Scientist: A tryptophan sits beside a phenylalanine on a strand of our target, the very short patch repair endonuclease. The binder is an antibody Fv.

The target is: MDKLTPEQRHKNMQAVKSKDSKIELLLRQELWKRGLRYRKNTKSVFGHPDIAFIGKKVAVFCDSEFWHGYDWERRKTDIKSNKDFWISKIERNMARDREVNEYLSAHGWKVLRFWGKQIEKDAAGCADIIEDEVMGNG

The starting design is: VH: EVQLVQSGAEVKKPGSSVKVSCKASGGDSGFVGFSWVRQAPGQGLEWMGGIVLETLTANYAQKFQGRVTITADESTSTAYMELSSLRSEDTAVYYCARYDLLLKQAASWGQGTLVTVSS VL: NFMLTQPHSVSESPGKTVTISCTRSSGRFRKLSLYWYQQRPGSAPTTVIYRADERPSGVPDRFSGSIDSSSNSASLTISGLKTEDEADYYCQSGNGALRNIVFGGGTKLTVL

Backbone model:
């Protein structure tokens, strides 16, 4: 039996989305300070990366630990309620992530994925990596 | 501190395959990658390929394309390199190296795995 | 699709300074993908420089690295040479995280 009501589930989902938006903004601000020209949330790139450098074919994803299976084998055993639903949903997201990575890589894209905690702790370091990929395709 | 432990030495016949493992311990889950590098006796270091753990995207040196497969098991923090259609010139020490792709730490190297290919 | 060229060998006396060059045939060196490795006989390589000029913990400050963009070359400089510095040294460069990685041919440093 699911311990959360529909209203509680909706509220939890909104809190996750709000935090992810703030983490994404931190990274975008670092890129902006460096003068890097990117597209955000573009629908024209398969997988809809959070940040894209279309001319350089660099795609950046800001992955939520909750939705994208951070430490999944351990966290999978920690799920207490409605296990089949949540396991299925998260594993489907992970499979989708793999599909996106494979498609973009096969089409010449450089794919970068950063966990939300990595961005929160060191957005400048994440931006360094992005800048190197954008500027380093000699 | 990240420590890399590779599987033990192997003796193989020509035409067979070898799969070398590399287990990392003590490192953070993060944006990391593994590289496979070999060194034939008396020779220099030669990059074979690598894998980015976050995307499970493997890239290979052109020389080894078609003969090498690099995979990883994120749950065990283990990378694998499989080299097929072995020849005597594949006799070498095979190293794994783990890169912190956020560049907070230097690359770490495994101890090496001697693969001898002889009849 | 590029090559890294290093001198085959260099030698110098204890206490002196040596510079080992690494020239890239095409495309620019990028700081974040430029490494230098030391390998003593019978041992695995160890990192002495990453990010072109950063030293890992435990590497003496007499090791330093640099890039010369005009000649598209990288240098490893070892000052105050000690006999324990006798080893093979390799540069590594690439075009991004774990793609198109190339090693130089290696330089044997002899300390006489």
């Amino acid at each position: 039996m699911d311990k959360l009501t529909p209203e509680q589930r909706h509220k939890n989902m909104q809190a996750v989305k709000s935090k992810d938006s703030k983490i994404e903004l931190l990274l975008r601000q670092e890129l902006w300070k460096r003068g890097l020209r990117y597209r955000k949330n573009t629908k024209s790139v398969f997988g809809h990366p959070d940040i894209a450098f279309i001319g350089k074919k660099v795609a950046v994803f800001c992955d939520s630990e909750f939705w994208h299976g951070y430490d999944w084998e351990r966290r999978k055993t920690d799920i207490k309620s409605n296990k089949d639903f949540w396991i299925s949903k998260i594993e489907r997201n992970m499979a989708r992530d793999r599909e996106v990575n494979e498609y973009l890589s096969a089409h010449g894209w450089k794919v970068l994925r950063f966990w939300g905690k990595q961005i929160e702790k060191d957005a400048a370091g994440c931006a360094d990596i992005i800048e190197d990929e954008v500027m380093g395709n000699g | 501190e990240v420590q890399l432990v590779q599987s033990g030495a192997e003796v193989k016949k020509p035409g067979s395959s070898v799969k070398v493992s590399c287990k990392a311990s003590g490192g953070d889950s993060g944006f990391v990658g593994f590289s496979w590098v070999r060194q034939a006796p008396g020779q220099g270091l030669e990059w074979m390929g690598g894998i980015v753990l976050e995307t499970l995207t493997a890239n290979y040196a052109q020389k080894f394309q078609g003969r090498v497969t690099i995979t990883a098991d994120e749950s065990t923090s283990t990378a694998y390199m499989e080299l097929s259609s072995l020849r005597s010139e594949d006799t070498a020490v095979y190293y794994c190296a783990r890169y912190d792709l956020l560049l907070k730490q230097a690359a770490s190297w495994g101890q090496g795995t001697l693969v001898t290919v002889s009849s | 699709n590029f090559m890294l060229t290093q001198p085959h060998s260099v030698s110098e006396s204890p206490g002196k300074t040596v510079t080992i060059s690494c020239t890239r045939s095409s495309g620019r060196f990028r700081k974040l993908s430029l490494y230098w490795y030391q390998q003593r006989p019978g041992s695995a390589p160890t990192t002495v420089i990453y990010r072109a000029d950063e030293r890992p913990s435990g590497v003496p400050d007499r090791f330093s690295g640099s890039i010369d963009s005009s000649s598209n070359s990288a240098s490893l400089t070892i000052s105050g040479l000690k006999t324990e510095d006798e080893a093979d040294y390799y540069c590594q460069s690439g075009n991004g995280a774990l793609r198109n990685i190339v090693f130089g041919g290696g330089t044997k440093l002899t300390v006489l």

Colleague: All structures and binding outcomes here are computed, not measured. Numbering is sequential along each chain rather than by an antibody scheme. Binder residues carry VH or VL, and the rest are the target's.

Scientist: The first step is VL A97L in CDR-L3. The start has no reliable pose, so the alanine's contacts are unknown. Does the variant match, exceed or fall short of its binding?

Colleague: It is predicted to far exceed it and becomes the template, the design we build on. The leucine rests against target I129, and its backbone hydrogen-bonds to E133. Together these probably help anchor the loop.

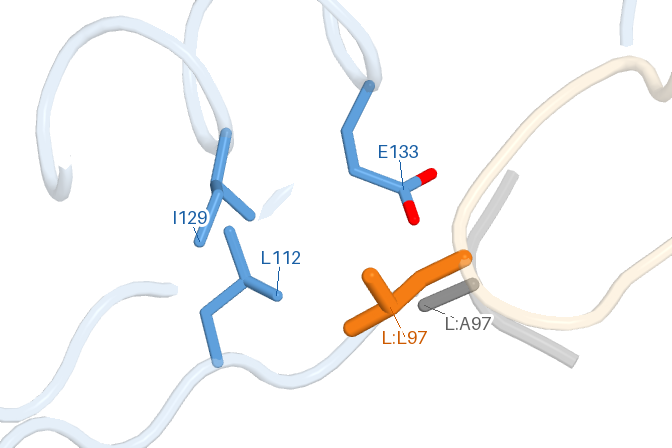
VL A97L, with the old side chain gray, the new one orange, and target L112, I129 and E133 blue. Each close-up shows one of several predicted models, with close polar atoms joined by dashes; a bond that most other predictions lack is treated as absent in the text.

Scientist: VL N95, in the same loop, only grazes target N137. What does VL N95I do to the strength of the complex?

Colleague: It greatly weakens the modelled complex, and no dependable pose remains. So faint a contact doesn't explain that, though the asparagine might support the loop's shape.

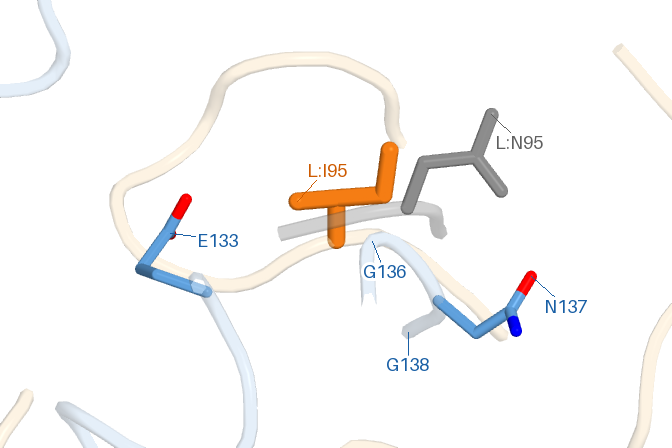
VL N95I with target E133, G136, N137 and G138.

Scientist: VH F31 in CDR-H1 lies against target F114 and I129. Would VH F31W improve, impair or maintain binding?

Colleague: It likely impairs it, according to the prediction. Tryptophan keeps those partners, adds L112 and R113, and hydrogen-bonds to the R113 backbone. The contacts don't account for the loss, but the larger ring may fit awkwardly.

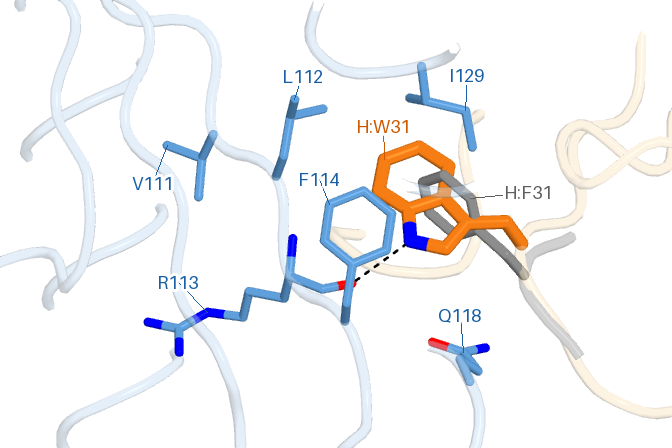
VH F31W with target L112, R113, F114 and I129.

Scientist: VL L32 in CDR-L1 nestles against target D128, I129 and D132. Is binding enhanced by VL L32G?

Colleague: No, predicted binding is sharply diminished, and the pose becomes uncertain. Glycine leaves no side chain to cover that helix surface and may also loosen the loop.

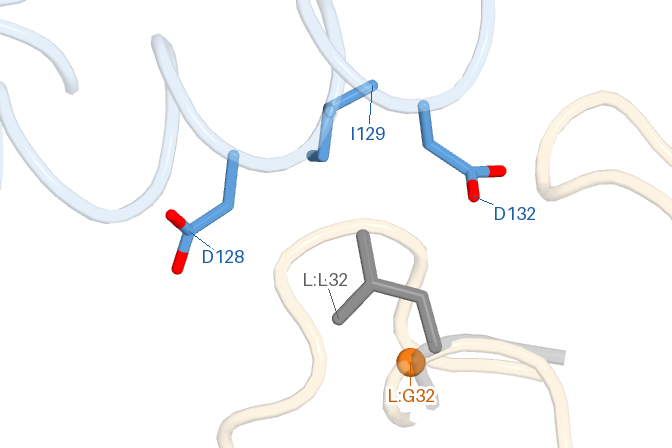
VL L32G laid onto the earlier design's pose, with target D128, I129 and D132.

Scientist: VL R99 in CDR-L3 leans on target K110 and forms a salt bridge with E133. Does VL R99Y make the association less stable?

Colleague: Yes, far less stable in the model, with no trustworthy pose. Tyrosine has no positive charge to pair with E133, which is the likely cost.

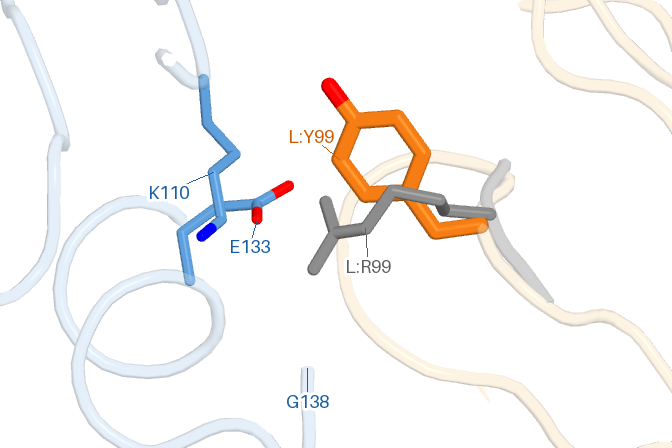
VL R99Y laid onto the earlier design's pose, with target K110, E133 and G138.

Scientist: Next is VL R28S/L97T. VL R28 in CDR-L1 brushes target N137, while VL L97 has its I129 contact and backbone bond to E133. How does binding compare with the template's?

Colleague: It exceeds it in the prediction, and both mutations enter the template. The serine still brushes N137, while the threonine keeps the backbone bond and adds a hydrogen bond to E133. Elsewhere, VH G30 and VH E54 gain hydrogen bonds to Q118, VH L101 meets I129, and VL R51 loses its salt bridge to D128. A hydroxyl plausibly suits E133, but neither mutation can be credited alone.

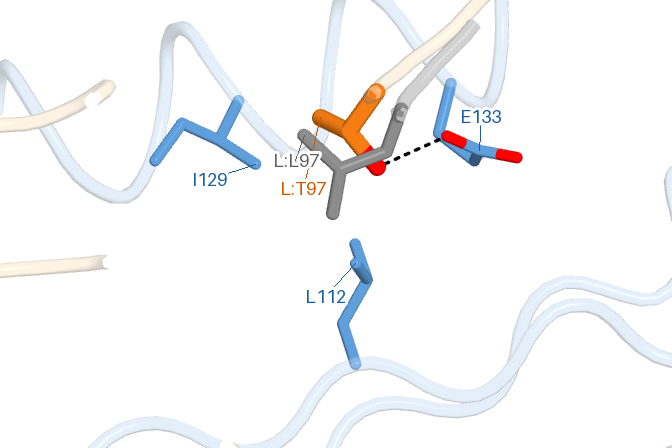
VL L97T with target L112, I129 and E133.

Scientist: VH E54 in CDR-H2 now hydrogen-bonds to target Q118. What does VH E54R do to the complex?

Colleague: It strengthens the predicted complex and is carried forward. Arginine forms a salt bridge with D63 and lies along R113 and W115, which apparently outweighs the nearby positive charge of R113. The bridge from VL R51 to D128 also returns, while VL R99 loses some packing against E133.

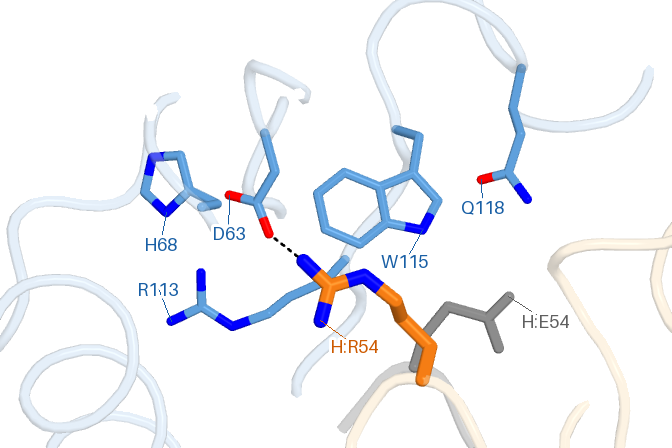
VH E54R with target D63, R113, W115 and Q118.

Scientist: With VH R54 bridging to target D63 and touching R113 and W115, what is your estimate for VH R54Y?

Colleague: It is expected to impair binding severely. Tyrosine touches only R113, so an aromatic ring seems a poor substitute for the charge pair and the W115 contact.

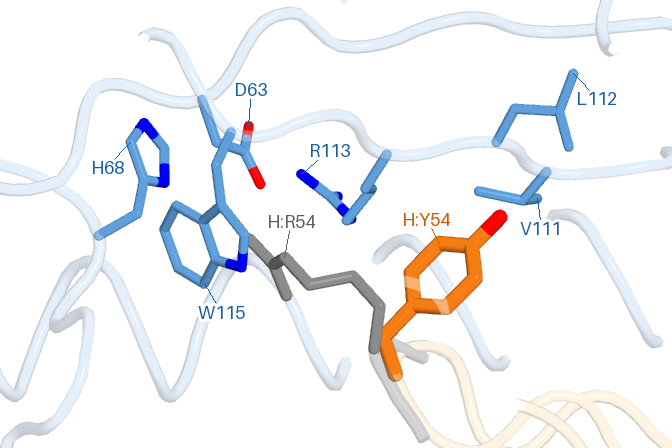
VH R54Y with target D63, R113 and W115.

Scientist: VL T97 hydrogen-bonds to target E133. Does VL T97K enhance binding?

Colleague: No, computed binding drops steeply. Lysine rests against E133 without forming a salt bridge. VH F31 and VH L102 both lose I129, and the latter picks up F114. The lost hydrogen bond and rearranged packing may both contribute, and placing opposite charges close together does not ensure that they pair.

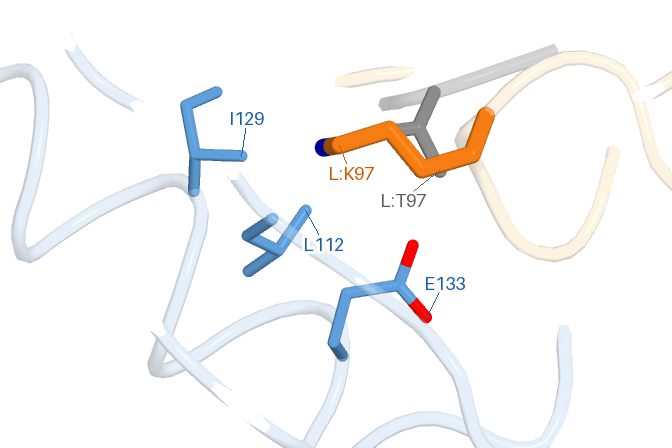
VL T97K with target L112, I129 and E133.

Scientist: Back to VH R54 and its target partners D63, R113 and W115. Does VH R54I destabilize the association?

Colleague: Yes, greatly, in the prediction. Isoleucine packs against R113, F114 and W115, and VH T55 gains a backbone hydrogen bond to N101. Since the packing survives, the missing D63 salt bridge looks like the main loss.

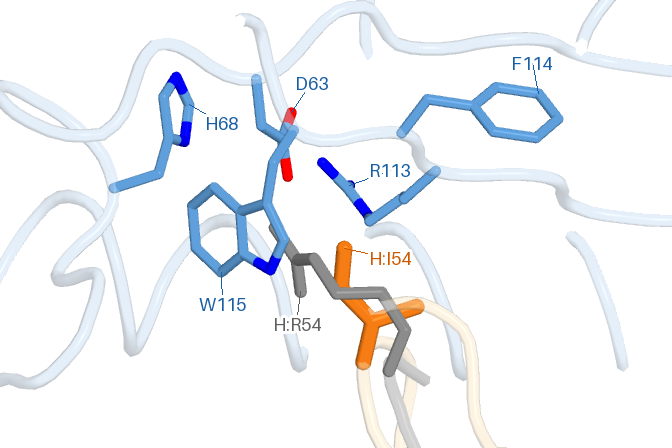
VH R54I with target D63, R113, F114 and W115.

Scientist: VL R30 in CDR-L1 only skims target D132, M135 and G136. Does VL R30D retain the template's binding?

Colleague: It is predicted to fall far short. The aspartate makes no lasting contact and the pose shifts, separating VL L32 from D128 and D132 and breaking the VL R51 bridge to D128. This acidic helix probably repels the added negative charge.

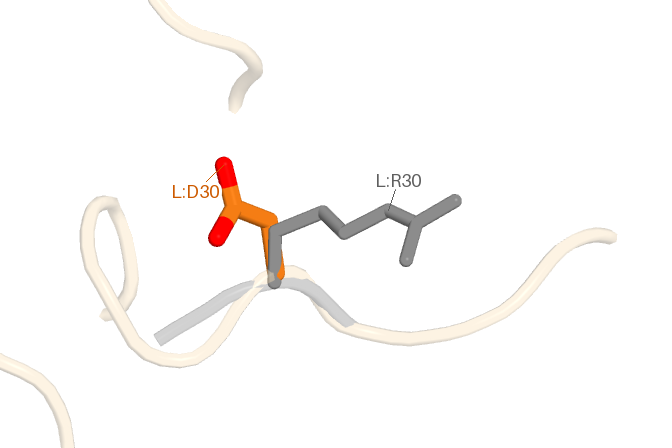
VL R30D, with the old binder laid onto the new pose and no target residue near enough to draw.

Scientist: Now VH R54L/VL N100Q. The arginine engages target D63, R113 and W115, while the CDR-L3 asparagine has no stable contact. What happens to the strength of the complex?

Colleague: The modelled complex is much weaker. Leucine touches R113 and makes a backbone hydrogen bond to N101, and the glutamine finds no steady partner. VH T55 loses R113, while VH L102 loses C126 and gains F114. Losing the D63 bridge fits the other results here, though the VL mutation may contribute.

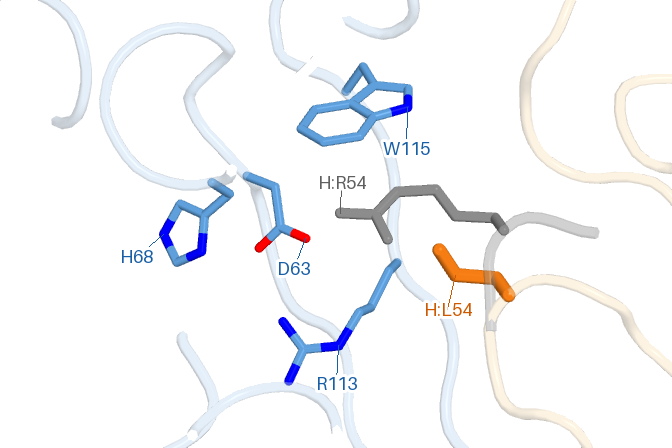
VH R54L with target D63, H68, R113 and W115.

Scientist: VL G27 in CDR-L1 just reaches target N137. Would VL G27N improve, impair or maintain binding?

Colleague: It likely maintains it, by the prediction, and the template keeps its glycine. The asparagine has no persistent contact, suggesting that this edge position contributes little.

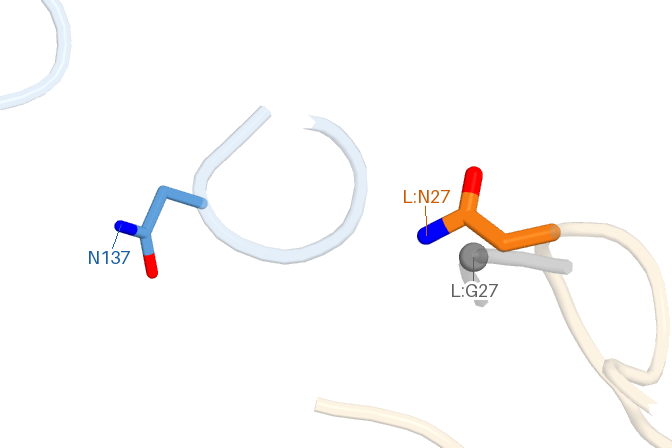
VL G27N with target N137.

Scientist: VH L102 in CDR-H3 sits among target Q118, G125, C126 and I129. Is binding enhanced by VH L102V?

Colleague: No, it is diminished in the model. Valine keeps I129 and meets F114, but seems too short to reach the rest of the leucine's patch.

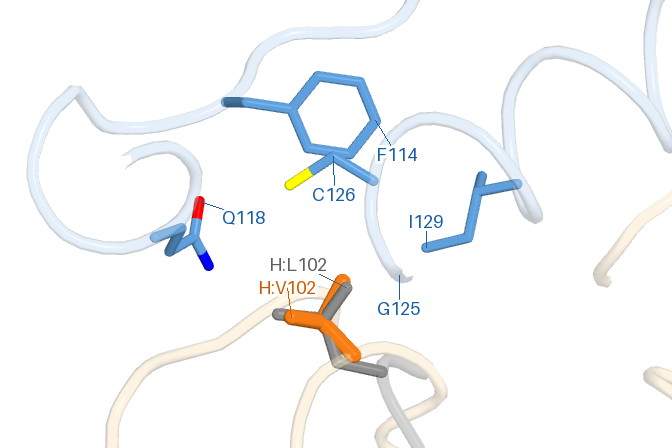
VH L102V with target F114, Q118, G125, C126 and I129.

Scientist: VH R54N puts a neutral amide where arginine meets target D63, R113 and W115. Is the association less stable?

Colleague: Yes, it is predicted to be much less stable. Asparagine hydrogen-bonds to the R113 backbone, and VH T55 gains a backbone bond to N101. These apparently cannot replace arginine's reach and charge.

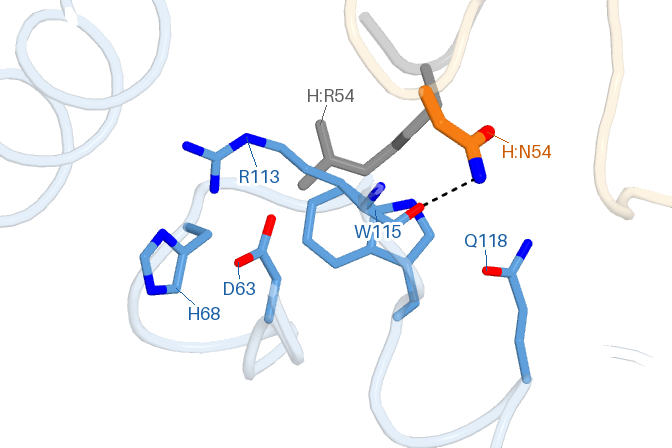
VH R54N with target D63, R113, W115 and Q118.

Scientist: VH F31 still contacts target F114 and I129. Does VH F31L retain, exceed or fall short of the template's binding?

Colleague: It roughly retains the predicted binding, so the template is unchanged. Leucine touches only F114. Given the tryptophan result, a moderately sized hydrophobic side chain there may be enough.

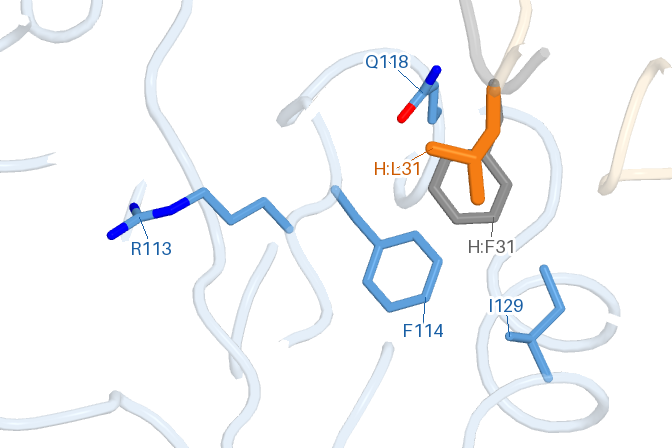
VH F31L with target R113, F114, Q118 and I129.

Scientist: Which design comes out best overall?

Colleague: The one carrying VH E54R and VL R28S/A97T relative to the start. Its predicted binding is far better than the starting design's, with moderate confidence in the interface.

Its sequence is: VH: EVQLVQSGAEVKKPGSSVKVSCKASGGDSGFVGFSWVRQAPGQGLEWMGGIVLRTLTANYAQKFQGRVTITADESTSTAYMELSSLRSEDTAVYYCARYDLLLKQAASWGQGTLVTVSS VL: NFMLTQPHSVSESPGKTVTISCTRSSGSFRKLSLYWYQQRPGSAPTTVIYRADERPSGVPDRFSGSIDSSSNSASLTISGLKTEDEADYYCQSGNGTLRNIVFGGGTKLTVL

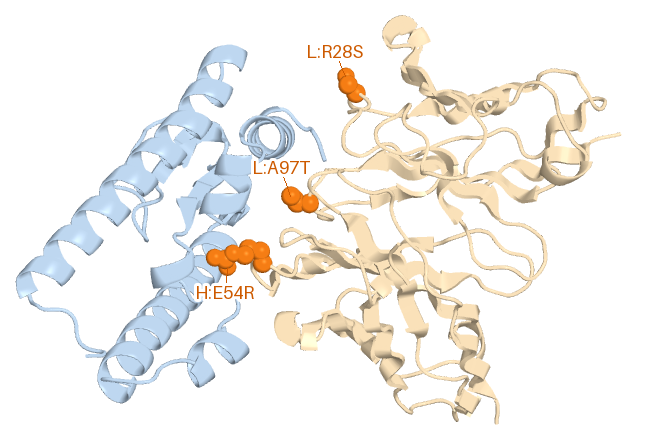
The whole final complex, with the target pale blue, the binder pale orange, and side chains that differ from the start as orange spheres.

Scientist: So what does this target want from a binder?

Colleague: The predictions favor a hydrophobic center around target F114 and I129, with leucines at VH 102 and VL 32 and phenylalanine or leucine at VH 31. Around it they favor positive side chains paired with the target's acids: VH R54 with D63, VL R99 with E133 and, though not directly tested, VL R51 with D128 and VH K104 with D122. At VL 97, leucine does far better than alanine, and the best design has a threonine bonded to E133, whose benefit is seen only alongside VL R28S.

They disfavor neutral or acidic residues at VH 54, aspartate at VL 30, lysine at VL 97 and tyrosine at VL 99. They also argue against tryptophan at VH 31, isoleucine at VL 95, and shortening either central leucine.